Biochemist: How does a nanobody grip a site where greasy side chains sit among charged ones, spread over helices and loops? Our target is a DUF3263 domain-containing protein from Rhodococcus.

Target sequence: MTREELDMLDFAVKWAPFGGGDEHILPEFGIFPAVFYRRLQRLLARHATVDDSVRLRLDELCTNKLAPAPTGRKRSYSRVRTARSSTSPARTR

Starting nanobody: QLQLVESGGGLVQAGGSMRLSCAASRNIDGYQLGWHRQAPGKQRELVAKILFSLATYADSVKGRFTISRDNTKNTVYLQMNSLKVEDTAVYYCAAASLNTGETYWGQGTQVTVSS

Predicted structure:
């Protein structure tokens, strides 16, 4: 298990009693919550060495966080698009 | 490879308190740690386990025992309060590697609670 995987597991274990630490994930890991939970879920699948009770709790957390929104429908909205603005600007360096 | 040495056991009156220590021979980061106990004529049972900051307890000790760890000292502790005669047992420290799944055991320390 890499240092990064240990750090993710430690974080998840710390915040699981509070329903996760989603607002802290981006500051701590530089990734969005969905990416974090996908990586955590894969980490749990790769490492059978995590105790079963902890694994089950963290797997449930990941499943809940990765579940589709209740409506499931992509948001549709009507909008007026003017002439194309710069779409791939090398505008700032 | 990993060696564990328990200490802190002994004789204590019912209602008393005792703290067990388990010193590891190397860094305990990356291990799940725990305490088990075996009373005479009984099977060894889990008392408490800790993975990072997450502690789990047997029902018989909840609210009375606290497991903790100090990674800077490579040590895990069991604080036992409100001790009962039925807590009399040999207490074993255990460490399970998150990398290999191998479990290491200490030699045990006797705890005897007198009425």
């Amino acid at each position: 298990m890499t240092r990064e995987e240990l750090d993710m597991l430690d974080f998840a274990v710390k915040w699981a009693p509070f329903g996760g630490g989603d607002e802290h994930i981006l500051p701590e890991f530089g990734i969005f919550p969905a990416v974090f939970y996908r990586r955590l879920q894969r980490l749990l699948a790769r490492h059978a060495t995590v105790d079963d009770s902890v694994r089950l709790r963290l797997d449930e957390l990941c499943t809940n966080k990765l579940a589709p929104a209740p409506t499931g429908r992509k948001r549709s909205y009507s909008r007026v698009r003017t002439a194309r603005s710069s779409t791939s600007p090398a505008r700032t360096r | 490879q990993l060696q564990l040495v328990e200490s802190g056991g002994g004789l204590v009156q019912a209602g008393g308190s005792m703290r067990l220590s388990c010193a590891a021979s190397r860094n305990i980061d990356g291990y799940q740690l725990g305490w088990h106990r075996q009373a005479p004529g009984k099977q060894r049972e889990l008392v408490a386990k800790i993975l990072f900051s997450l502690a789990t307890y047997a029902d018989s000790v909840k609210g009375r025992f606290t497991i903790s760890r100090d990674n800077t000292k490579n040590t895990v502790y069991l604080q036992m309060n409100s001790l009962k005669v039925e807590d009399t047992a040999v207490y074993y420290c255990a460490a399970a590697s998150l990398n290999t799944g191998e479990t290491y055991w200490g030699q045990g320390t006797q705890v005897t609670v007198s009425s």

Structural biologist: All structures and rankings here are predictions, untested by experiment. Numbering runs sequentially along each chain, without an antibody scheme. Initially, the binder's Asp29 and Lys49 form salt bridges with the target's Arg3 and Asp51, respectively. Each step is compared with the best design so far, the reference.

Biochemist: What happens on changing the binder's phenylalanine 52 to lysine, in CDR2?

Structural biologist: It ranks far lower. The ring lies against the target's Leu9, Asp10 and Val13, whereas the lysine variant has no reliable placement. A charge probably suits that partly hydrophobic patch poorly.

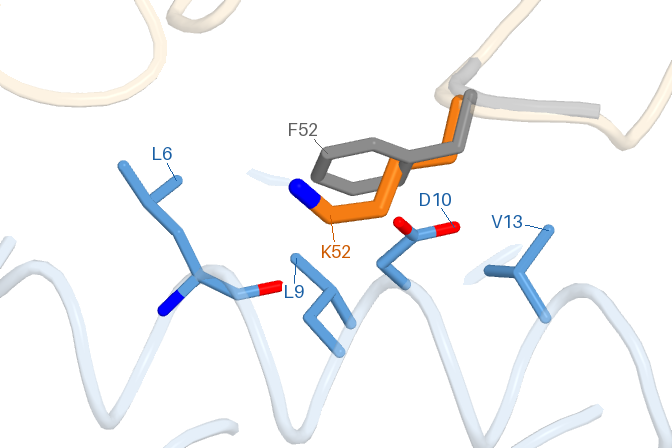
Phenylalanine 52 (gray) to lysine (orange), overlaid on the earlier pose, with target Leu6, Leu9, Asp10 and Val13 in blue. The close-ups each come from a single predicted structure, whose polar contacts are dashed; some don't hold up in repeat predictions, and the text doesn't count them.

Biochemist: And alanine 96 to lysine, in CDR3?

Structural biologist: That ranks higher and becomes the reference. Alanine has no stable partner, but lysine reaches the target, forming a salt bridge with Asp51 and a hydrogen bond to the Thr49 backbone. These apparently outweigh the binder's Gln32 losing its packing against Asp51.

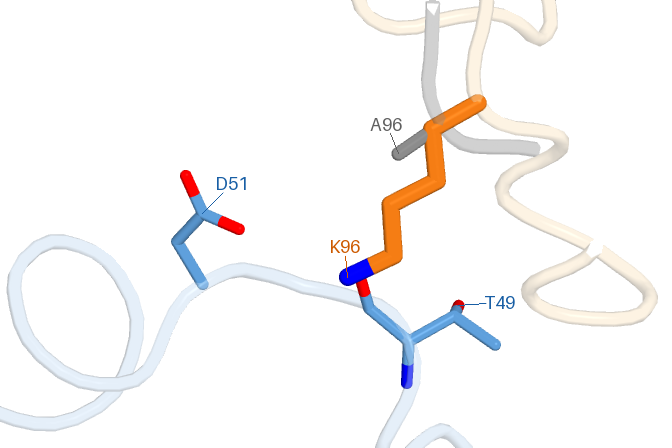
Alanine 96 to lysine, with target Thr49 and Asp51.

Biochemist: What about glycine 30 to phenylalanine, in CDR1?

Structural biologist: The design ranks higher, so the swap stays. Glycine only grazes the target's Leu6, while the ring covers Met1, Thr2, Arg3 and Leu6, probably burying more surface. The binder's Phe52 also gains Leu6, although its Asn99 stops resting against Met1.

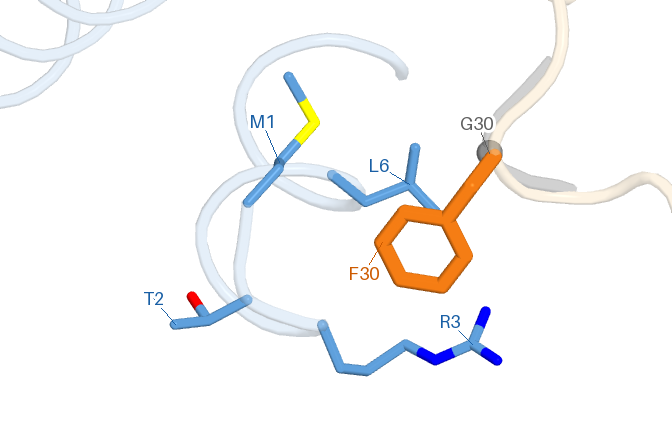
Glycine 30 to phenylalanine, with target Met1, Thr2, Arg3 and Leu6.

Biochemist: Threonine 100 to isoleucine, in CDR3?

Structural biologist: This one ranks lower. Both side chains merely brush the target's Thr49, so the contacts don't explain the drop.

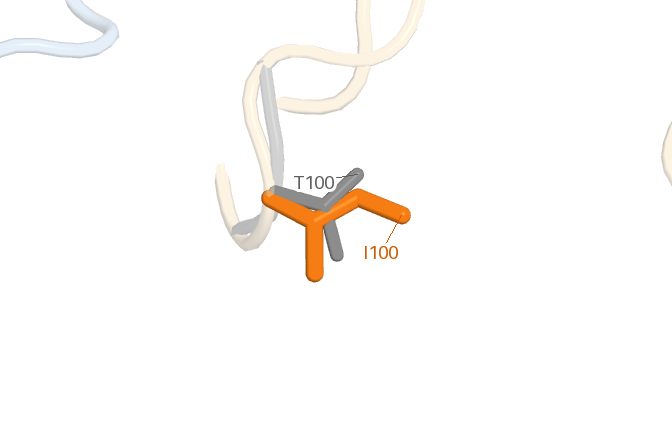
Threonine 100 to isoleucine.

Biochemist: How does phenylalanine 52 to alanine fare?

Structural biologist: About level, and the reference keeps phenylalanine. Alanine gives up the target's Leu6, Leu9 and Val13, retaining only Asp10. The binder's neighbouring Ser53 gains backbone and side-chain hydrogen bonds to Asp10, which may compensate.

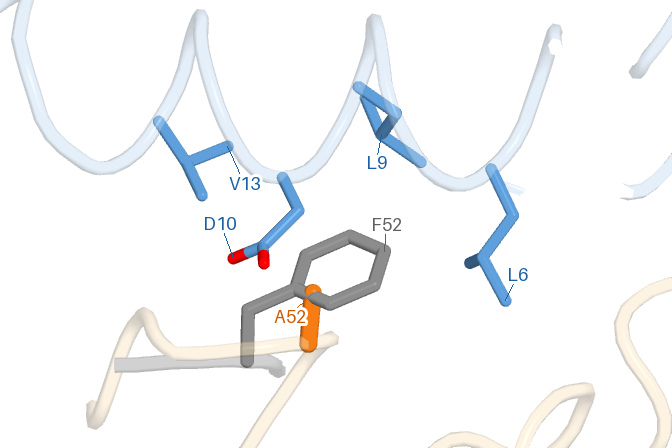
Phenylalanine 52 to alanine, with target Leu6, Leu9, Asp10 and Val13.

Biochemist: And glutamine 32 to asparagine, in CDR1?

Structural biologist: It ranks lower. Glutamine hydrogen-bonds to the target's Asp51, and the same amide on a shorter stalk seems unable to reach properly. The binder's Lys96 also loses its bond to the Thr49 backbone. Extra CDR2 packing against the target's Asp51 and Val54 apparently cannot make up for that.

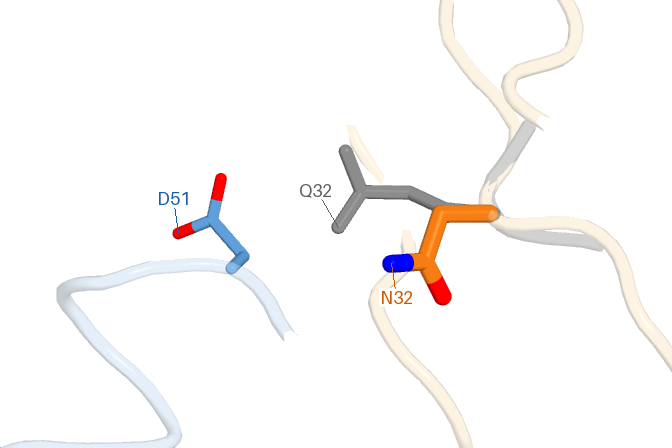
Glutamine 32 to asparagine, with target Asp51.

Biochemist: What of leucine 51 to alanine, in CDR2, together with threonine 100 to tyrosine?

Structural biologist: The pair ranks higher, and both carry forward. Leucine meets the target's Val54, whereas alanine sits against Asp51; tyrosine, like threonine, only skims Thr49. The binder's Gln32 now bonds to the backbones of target Thr49 and Asp51 and leans on Val50, while its Lys96 loses both hydrogen bond and salt bridge. A smaller residue 51 may let the surfaces settle differently, but neither swap can take the credit alone.

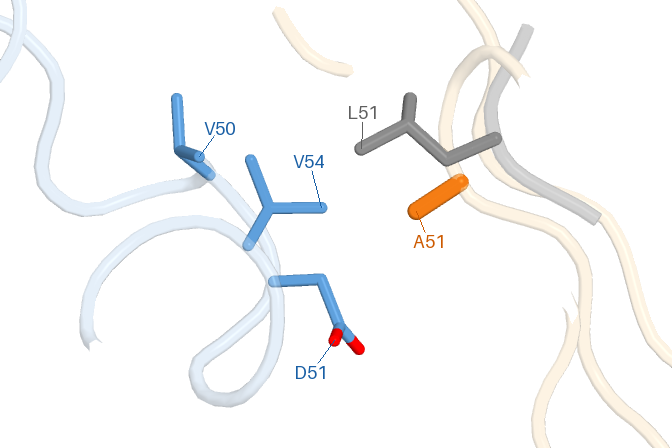
Leucine 51 to alanine, with target Val50, Asp51 and Val54.

Biochemist: Glutamine 32 to arginine, plus alanine 51 to lysine?

Structural biologist: Together they rank far lower, with no trustworthy pose. Both original residues fit against the target's Asp51. Positive charges might seem to suit an aspartate, but these long side chains may crowd it and disrupt glutamine's bonds to the target backbone. Their effects can't be separated.

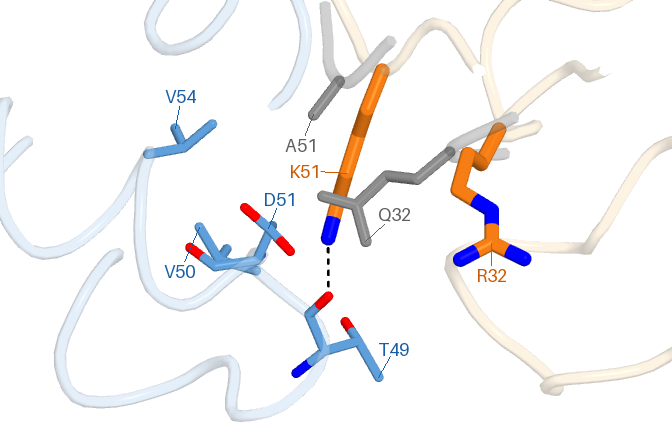
Glutamine 32 to arginine and alanine 51 to lysine, with target Thr49, Val50, Asp51 and Val54.

Biochemist: How about leucine 54 to valine in CDR2, with serine 97 to threonine in CDR3?

Structural biologist: That step ranks far lower. In the reference, leucine rests on the target's Ser53 and Val54, and serine hardly meets Thr49; the variant cannot be placed with confidence. Shorter reach at 54 or branching near the backbone at either position could be responsible.

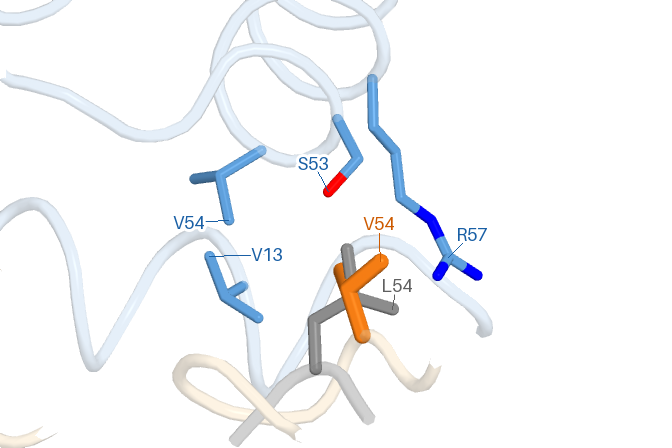
Leucine 54 to valine, with target Val13, Ser53, Val54 and Arg57.

Biochemist: And serine 97 to phenylalanine, alone?

Structural biologist: Far lower as well. Serine's marginal contact with the target's Thr49 offers little to lose, yet no dependable pose emerges. Perhaps the loop cannot accommodate a large ring here.

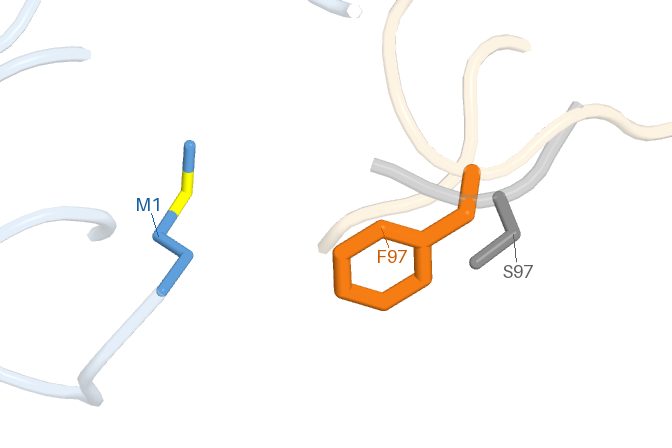
Serine 97 to phenylalanine, overlaid on the earlier pose, with target Met1.

Biochemist: What does leucine 98 to arginine do, in CDR3?

Structural biologist: The variant ranks far lower. Leucine nestles against the target's Met1 and Val50 while its backbone bonds to Thr49. Arginine leaves the complex uncertain, plausibly because it brings a charge between nonpolar side chains.

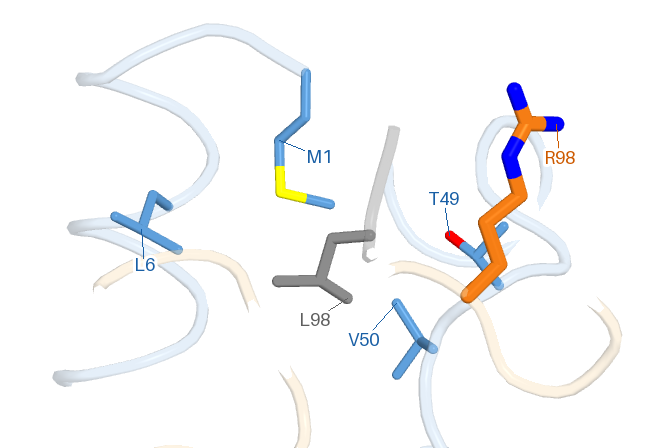
Leucine 98 to arginine, overlaid on the earlier pose, with target Met1, Leu6, Thr49 and Val50.

Biochemist: And leucine 98 to glutamate?

Structural biologist: It too ranks far lower. The backbone bond to target Thr49 survives, but leucine's packing against Met1 and Val50 disappears. The binder's Gln32 and Lys49 also lose contacts around Val50 and Asp51, though its Asn99 gains packing against Met1. With both charges faring badly, hydrophobic character is probably what matters.

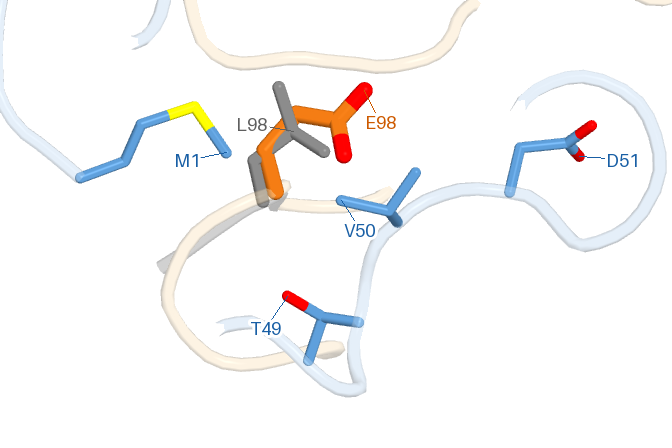
Leucine 98 to glutamate, with the old binder overlaid on the new pose beside target Met1, Thr49, Val50 and Asp51.

Biochemist: Lysine 96 to serine?

Structural biologist: The ranking is essentially unchanged, and lysine stays. By now it only grazes the target's Thr49, and serine makes no lasting contact. With the salt bridge already gone, there seems little left to lose.

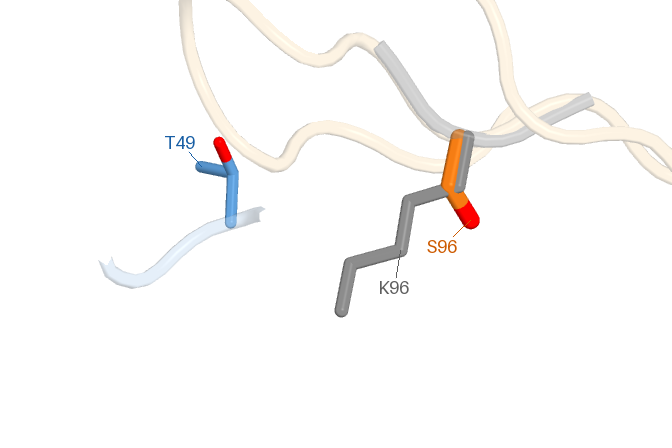
Lysine 96 to serine, with target Thr49.

Biochemist: What about serine 97 to histidine?

Structural biologist: Histidine ranks lower. Either residue scarcely reaches the target's Thr49, and the binder's Asn99 even adds packing against Met1. Ring bulk may again be the trouble, but the contacts don't show it.

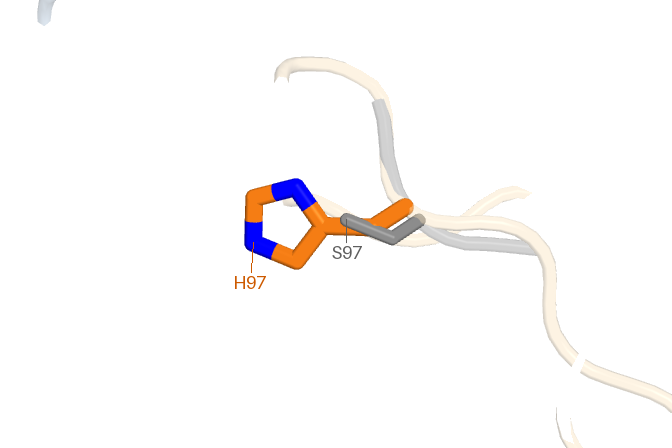
Serine 97 to histidine.

Biochemist: Phenylalanine 52 to valine?

Structural biologist: This swap ranks lower. The ring now spans the target's Leu6, Leu9, Asp10, Val13 and Val54, while valine reaches only Leu9 and Asp10. A new hydrogen bond from the binder's Ser53 to Asp10 seems insufficient to replace that coverage.

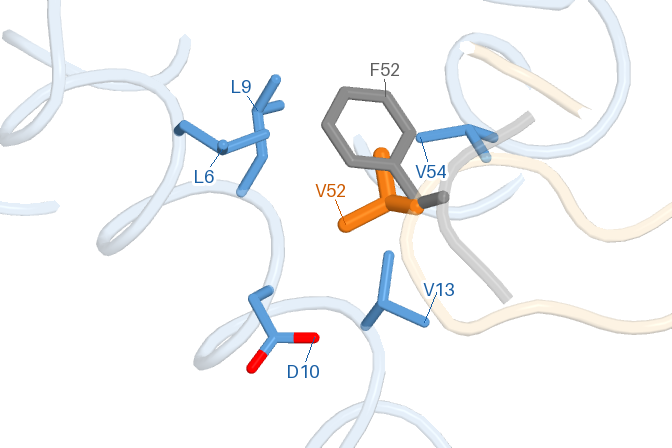
Phenylalanine 52 to valine, with target Leu6, Leu9, Asp10, Val13 and Val54.

Biochemist: And serine 97 to aspartate?

Structural biologist: It roughly ties with the reference, which keeps serine. Both just skim the target's Thr49, so a small charged residue appears tolerable here.

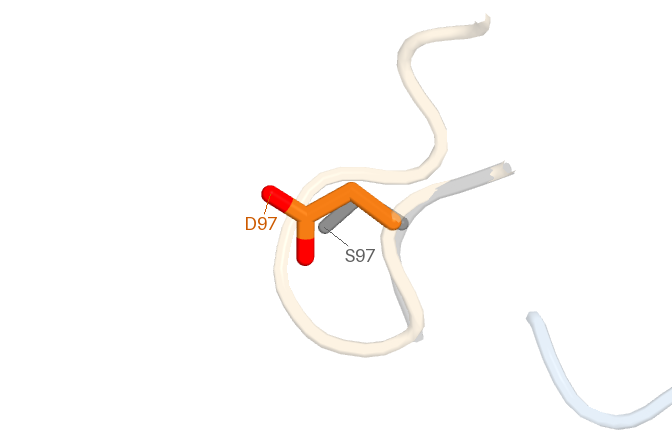
Serine 97 to aspartate.

Biochemist: How does phenylalanine 52 to alanine fare in the present reference?

Structural biologist: Here it ranks far lower. Removing the ring that links the target's Leu6, Leu9, Asp10 and Val13 to Val54 leaves no convincing pose. The same swap is neutral before the changes at 51 and 100, which suggests that the rearranged interface depends more on this ring.

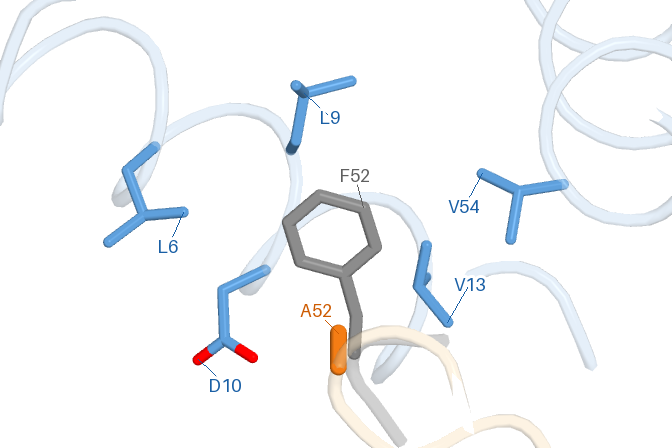
Phenylalanine 52 to alanine, overlaid on the earlier pose, with target Leu6, Leu9, Asp10, Val13 and Val54.

Biochemist: Which design leads overall?

Structural biologist: The one combining glycine 30 to phenylalanine, leucine 51 to alanine, alanine 96 to lysine and threonine 100 to tyrosine. It ranks far higher than the start, with a confidently predicted interface.

Its sequence: QLQLVESGGGLVQAGGSMRLSCAASRNIDFYQLGWHRQAPGKQRELVAKIAFSLATYADSVKGRFTISRDNTKNTVYLQMNSLKVEDTAVYYCAAKSLNYGETYWGQGTQVTVSS

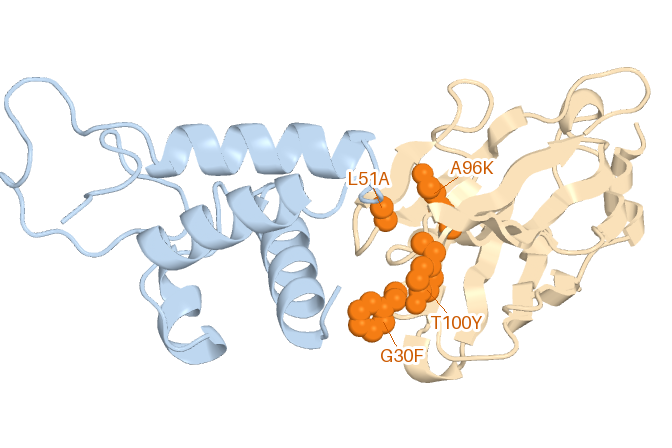
The whole final complex, with the target pale blue, the binder pale orange and side chains that differ from the start as orange spheres.

Biochemist: So what does this target want from a binder?

Structural biologist: The predictions favor broad nonpolar contacts: the binder's Phe30 over the target's first few residues, Phe52 across the helical patch around Leu9 and Val13, and Leu98 against Met1 and Val50. Its Leu54 adds contact with target Val54, though no step isolates that contribution.

For polar partners, they favor the binder's Gln32 reaching the target backbone at Thr49 and Asp51. The salt bridges from binder Asp29 to Arg3 and Lys49 to Asp51 remain, but neither position is varied. Binder Ala51 and Tyr100 are favored as a pair, and alongside them Lys96 looks dispensable.

They disfavor charge at binder position 98, lysine or smaller side chains at 52, a shorter amide at 32, long positive residues at 32 and 51 together, and rings at 97. As positions 52 and 96 show, a side chain's predicted worth can change with the rest of the interface.